Client: What is the starting design, and how does it sit?

Consultant: It is a nanobody against a bacterial flavin-nucleotide-binding protein. All structures and binding changes here are a model's predictions, not observations.

Client: The sequences are these.

Target: MRRKEFEVRKKDQIEDVLKTAEVGYLAFNGPDGWPRITPLNFVYDGRVLWHGAIAGERFECLKADPRATFSAVGLYRYLPSHLASEENATSATAAFKSVLVRGRCRVIEDAEEKCAILNQIMAKYQPEGRYRKVSPQESIYSKVLLATGVYALTPEEMVGKFKFAQNKSEEDRRKIAAKLKEKGGPVDWIVAEEILKTLS

Nanobody, numbered sequentially: QVQLQESGGGLVQAGGSLRLSCAASGYDVRFLLMGWYRQAPGKEREFVAAIITPSDIAYADSVKGRFTISRDNAKNTVYLQMNSLKPEDTAVYYCAAGYRPSTEPDYWGQGTQVTVSS

The predicted pose of the binder on its target:
């Protein structure tokens, strides 16, 4: 069986993207047959975890049908056509690591677990601290904890799409990698090395 | 504002090892593109190593197999383990940081001298 040259199924590579991506997108079913998609601040601990309203369209849609797809993009670099060709615009592409996670959403009901997840979200997005730790015992949080939902997407299937010019000739891949290294930027070096890995 | 402080440089004999540290403040290193550059006297600053994630690491060809970049998220610190050092590794080593998707570093440390004697 032949796999596409961009497909990644190794769990550790997929999870690495999920642990470090800043924003993800949750897609879910609407009652009118149109798909919904919303951006999320999230953390990953084997589940995709976020917080949000306990009312509104997303809440109602996920209550009616808990199936969702989550996507995130990690490493990304646009590859201008002139890295391979000074004339042919079709040489332009992008290098990236993206992941898709399919699963079912659920509400986290336990107050201690809700607060633990909220603190994980704070630690990811506000690592400098400068807030009182979220706790059911802290009166400053009692109103917001009643108004805030905490949600988990449990993965049932995960797949990565890692694109590093695998569809180009060996000559073009070497040329692109060499030109990226000439620019000297850290992303350029990382992308160049990922492209070169595809040659072996 | 991101601030970077290098340490661990010094004098070492050829074949020896050093470990450089870069302590970051003002932002989480997990969400920064972190790297090491070096500049020998009379030469342009050159790329040494970079890390975004444990799976997104690169090295300059001249240091592959001898140098290892790593990070400790709990200490908000990036390391450069330098083994099998050569006289040509002599340089001021700079820690650098950038925001994604930037291709160039936005922040630089003050540098730490590494001198490899024969």

Consultant: The nanobody's Leu33, Phe47, Ala50, Ile52 and Ala58 cover a hydrophobic target patch of Pro186, Val187, Trp189 and Ile190. Its Asp56 and Lys64 form salt bridges with target Lys97 and Glu193.

Client: What comes of mutating the nanobody's leucine 33 to valine and isoleucine 57 to tryptophan?

Consultant: The modelled interface improves, and this variant becomes the incumbent. In CDR1, Val33 keeps leucine's contacts with target Pro186 and Val187, while position 57 in CDR2 still only grazes Ile190. Binder Phe31 and Ser55 gain packing on target Tyr125 and Asp16. The loops may settle better, but neither mutation can be credited alone.

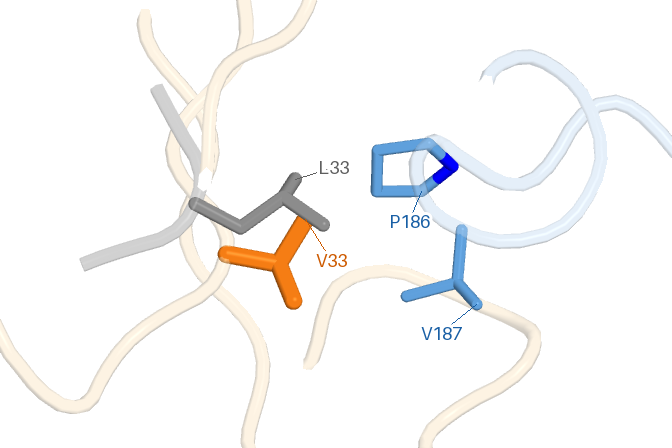
Leucine 33 to valine beside target Pro186 and Val187, with the old side chain gray, the new orange and the target blue. Only one of the repeated predictions is pictured each time, with dashes for its possible hydrogen bonds; only those that persist from model to model count as bonds in the text.

Client: Valine 33 to threonine, with alanine 58 to glutamate?

Consultant: That ranks far worse, with no reliable placement. Both residues lay on the target's hydrophobic patch, Ala58 against Trp189 and Ile190, where a hydroxyl or charge is probably costly to bury.

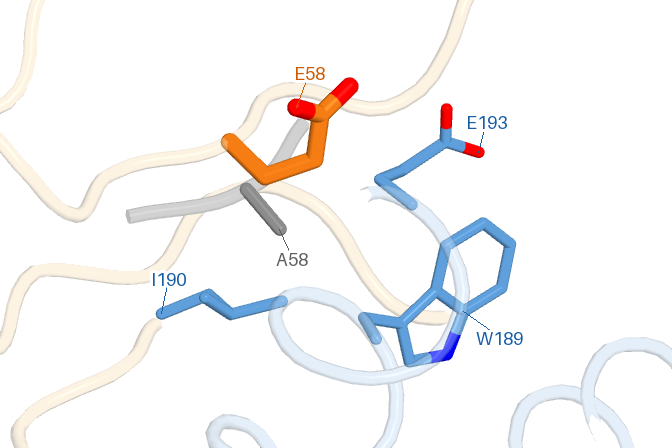
Alanine 58 to glutamate, with target Trp189, Ile190 and Glu193.

Client: Proline 54 to asparagine and aspartate 56 to leucine?

Consultant: The modelled interface deteriorates sharply. Asn54 loses proline's faint contact with target Asp16 and Thr20. Leu56 packs more widely but gives up the salt bridge to target Lys97, which may matter more.

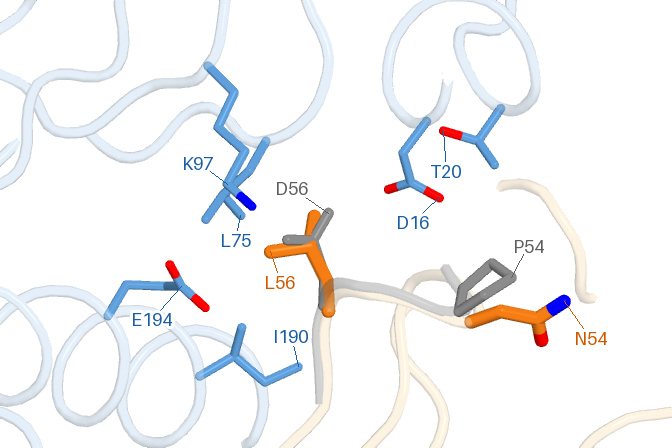
Aspartate 56 to leucine and proline 54 to asparagine, with target Asp16, Leu75 and Lys97.

Client: Glycine 98 to glutamine, in CDR3?

Consultant: It ranks worse. Glycine had no consistent contact, and glutamine merely brushes target Pro186 and Val187. Meanwhile CDR1 loses its packing on target Lys124, Tyr125 and Pro127, so the added bulk may shift the nanobody.

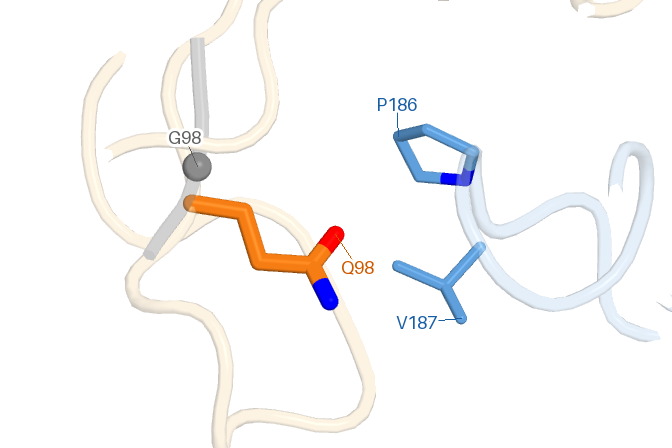
Glycine 98 to glutamine, with target Pro186 and Val187.

Client: Phenylalanine 31 to glutamate?

Consultant: The ranking is essentially unchanged, and the incumbent stays. The ring lay against target Glu22 and Tyr125. Glutamate brings a like charge near Glu22, and binder Asp28 and Arg30 lose packing too. The contacts don't explain this tolerance.

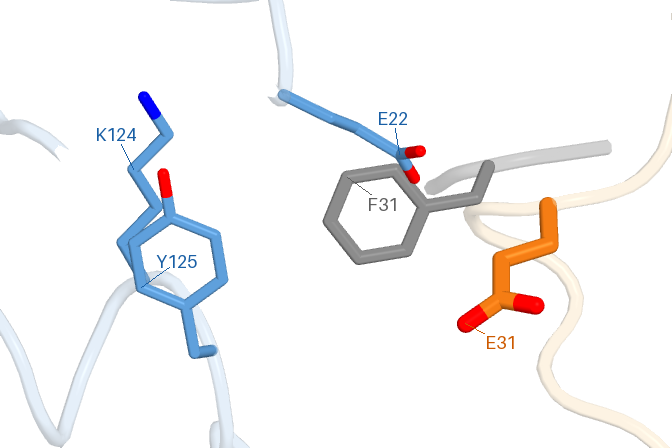
Phenylalanine 31 to glutamate, with target Glu22, Lys124 and Tyr125.

Client: Threonine 53 to valine, with alanine 58 to leucine?

Consultant: This ranks much worse, and the model cannot place it confidently. Valine lacks the hydroxyl that bonded to target Asp16, and leucine may be too large for alanine's space against Trp189 and Ile190.

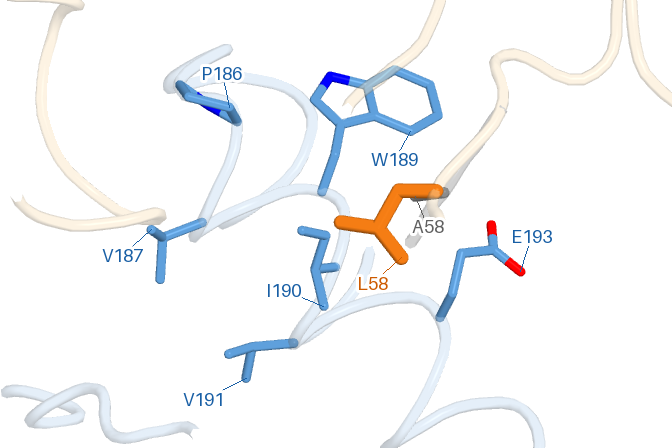
Alanine 58 to leucine, overlaid on the earlier design's pose, with target Trp189, Ile190 and Glu193.

Client: Aspartate 56 to glycine alone?

Consultant: The modelled interface deteriorates severely, leaving no dependable pose. Aspartate's packing on target Leu75 and bridge to Lys97 apparently outweigh any repulsion from nearby Glu194, though glycine may also loosen the loop.

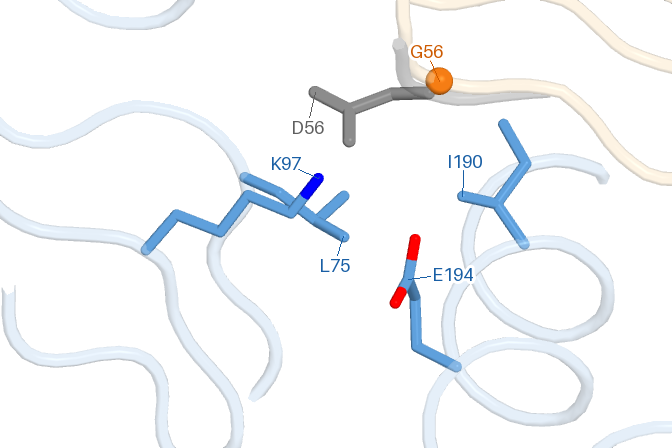
Aspartate 56 to glycine, with target Leu75, Lys97 and Glu194.

Client: Isoleucine 52 to glutamate, with proline 54 to asparagine?

Consultant: The pair ranks worse. Isoleucine rested on target Ile190, whereas glutamate only skims it and Leu75, plausibly because a charge suits that greasy surface poorly. Asn54 again makes no lasting contact.

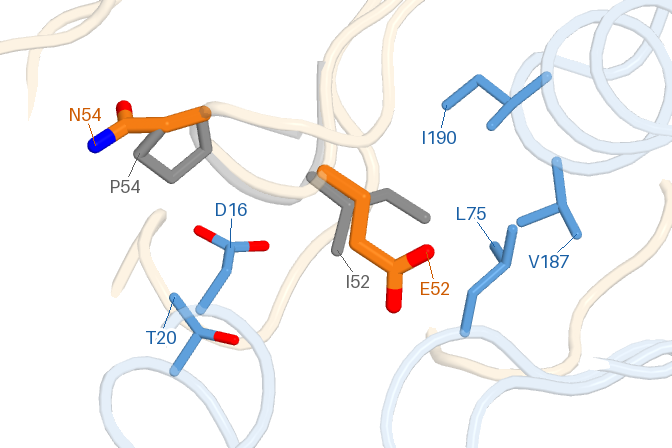
Isoleucine 52 to glutamate and proline 54 to asparagine, with target Asp16, Leu75 and Ile190.

Client: Arginine 30 to tyrosine and threonine 53 to valine?

Consultant: The modelled interface deteriorates. Tyr30 swaps arginine's hydrogen bond to the target's Lys124 backbone for bonds to the Lys19 and Thr20 backbone, and loses Pro127. Val53 touches target Asp16 without bonding to it. Since a pose survives with Val53, Leu58 looks the likelier cause of the earlier collapse.

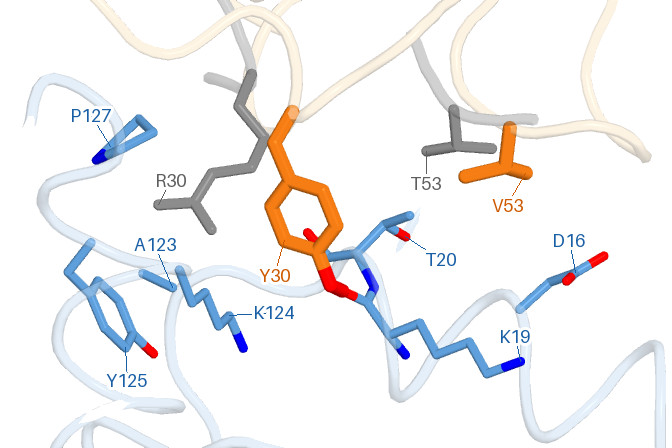
Arginine 30 to tyrosine and threonine 53 to valine, with target Asp16, Lys19, Thr20 and Lys124.

Client: Aspartate 56 to isoleucine, with tryptophan 57 to leucine?

Consultant: It ranks far worse, with no trustworthy pose. Trp57 hardly met target Ile190, so suspicion falls mainly on removing the acid that paired with Lys97.

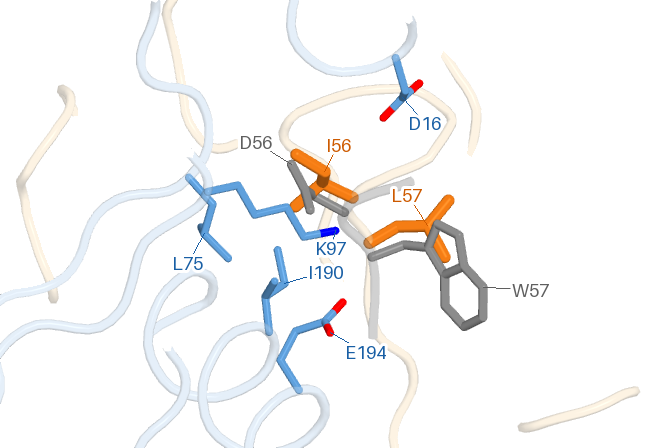
Aspartate 56 to isoleucine and tryptophan 57 to leucine, with target Leu75, Lys97 and Ile190.

Client: Isoleucine 51 to serine and aspartate 56 to glutamate?

Consultant: This ranks worse, though less drastically. Glu56 keeps the Leu75 contact and Lys97 bridge on the target, which may limit the damage. Position 51 grazes target Ile190 either way. The cost could lie in glutamate's length or serine's poorer support of the loop.

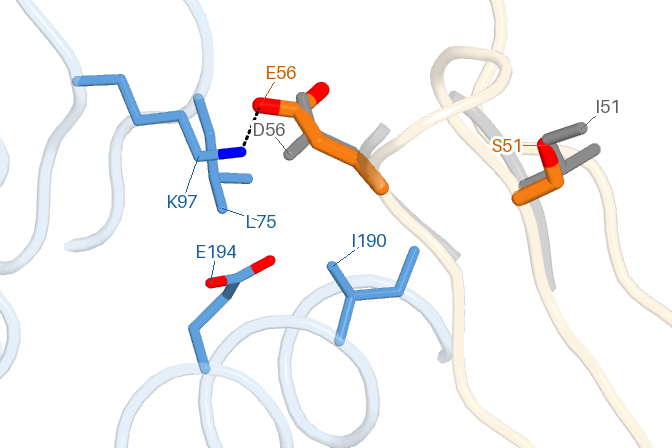
Aspartate 56 to glutamate and isoleucine 51 to serine, with target Leu75, Lys97 and Ile190.

Client: Aspartate 56 to tyrosine?

Consultant: The modelled interface deteriorates badly. The ring lies against target Gly74, Leu75 and Lys97, but that packing does not seem to replace the lost charge pair.

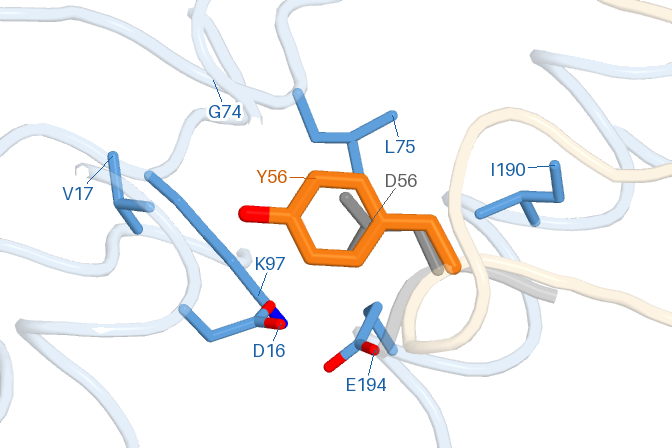
Aspartate 56 to tyrosine, with target Gly74, Leu75 and Lys97.

Client: Arginine 30 to glutamate, with aspartate 56 to isoleucine?

Consultant: Far worse is how it ranks, with the placement uncertain. Glutamate cannot donate arginine's hydrogen bond to the target's Lys124 backbone, but losing the Lys97 bridge could suffice.

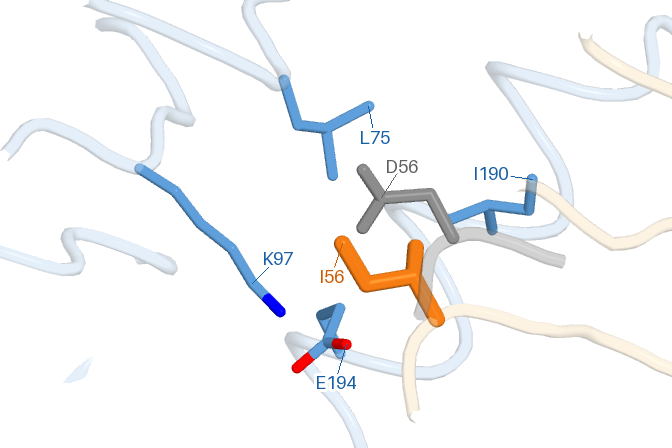
Aspartate 56 to isoleucine, with target Leu75, Lys97 and Glu194.

Client: Aspartate 56 to valine and tyrosine 59 to tryptophan?

Consultant: The variant ranks much worse and finds no convincing pose. Tyr59 only brushed target Trp189, while valine offers Lys97 no countercharge, the more probable cause.

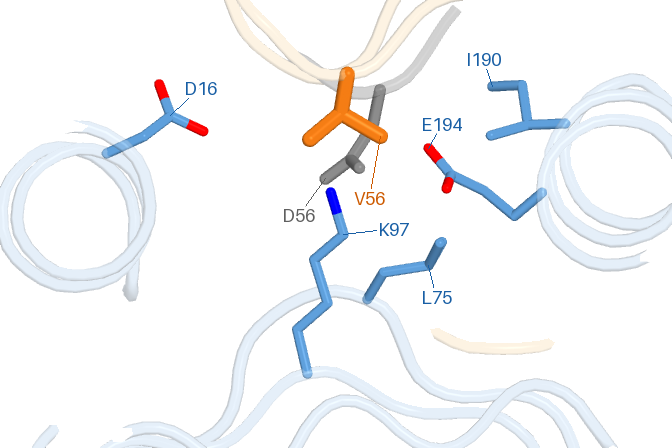
Aspartate 56 to valine, with target Leu75, Lys97 and Glu194.

Client: Aspartate 28 to threonine?

Consultant: The modelled interface improves, giving a new incumbent. Threonine keeps the packing on target Pro127 and removes a negative charge near Glu128, likely easing repulsion. Binder Tyr27 gains a hydrogen bond to target Glu22, Phe31 reaches Lys124, and Arg30 moves its backbone partner from Lys124 to Lys19.

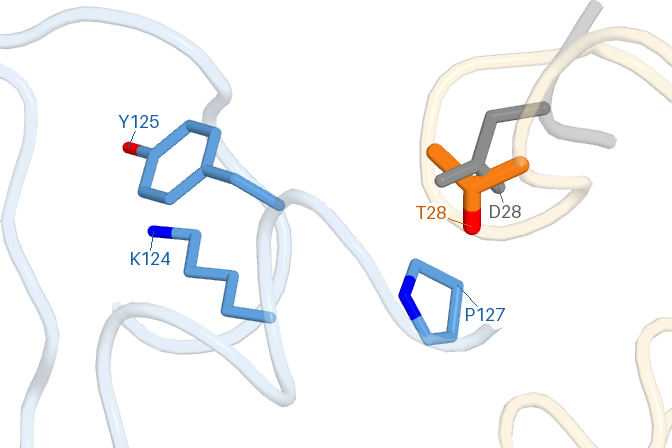
Aspartate 28 to threonine, with target Lys124, Tyr125 and Pro127.

Client: Proline 54 to alanine and threonine 103 to serine?

Consultant: This ranks better and replaces the incumbent. Like proline, Ala54 scarcely meets target Asp16. In CDR3, Thr103 had a backbone hydrogen bond with target Gly185, whereas Ser103 rests on Arg77. These contacts don't clearly explain the gain or assign it to either mutation.

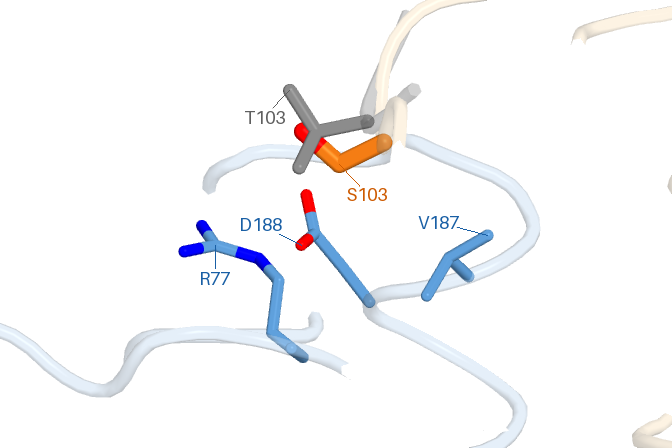
Threonine 103 to serine, with target Arg77, Val187 and Asp188.

Client: Which design leads overall?

Consultant: That one, carrying Thr28, Val33, Ala54, Trp57 and Ser103. It ranks far better than the start, with a confidently predicted interface.

Its sequence is: QVQLQESGGGLVQAGGSLRLSCAASGYTVRFLVMGWYRQAPGKEREFVAAIITASDWAYADSVKGRFTISRDNAKNTVYLQMNSLKPEDTAVYYCAAGYRPSSEPDYWGQGTQVTVSS

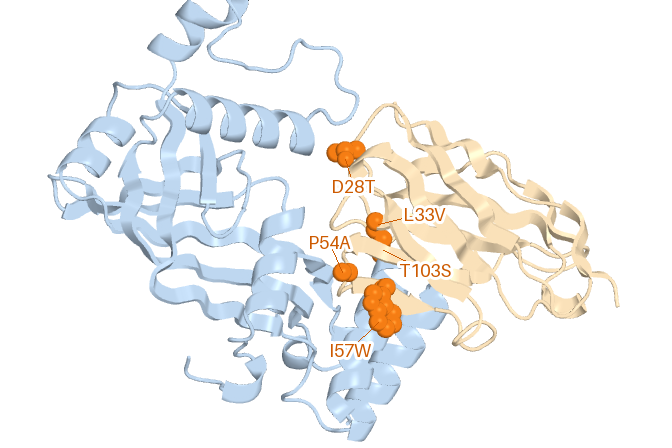
The final complex, with the target pale blue, the nanobody pale orange and the mutated side chains as orange spheres.

Client: So what does this target want from a binder?

Consultant: Above all, the predictions favor aspartate at binder position 56, facing target Lys97. Every variant with an uncharged residue there ranks far worse. They favor nonpolar cover for target Pro186, Val187, Trp189 and Ile190, supplied by Val33, Phe47, Ala50, Ile52 and a small Ala58. Around that core, they favor hydrogen-bonding side chains at 53 and 55 for target Asp16, Lys64 opposite Glu193, and neutral threonine at 28 near Glu128. They disfavor glutamine's bulk at 98 and, judging from paired mutations, bulk at 58 or charge against the hydrophobic patch.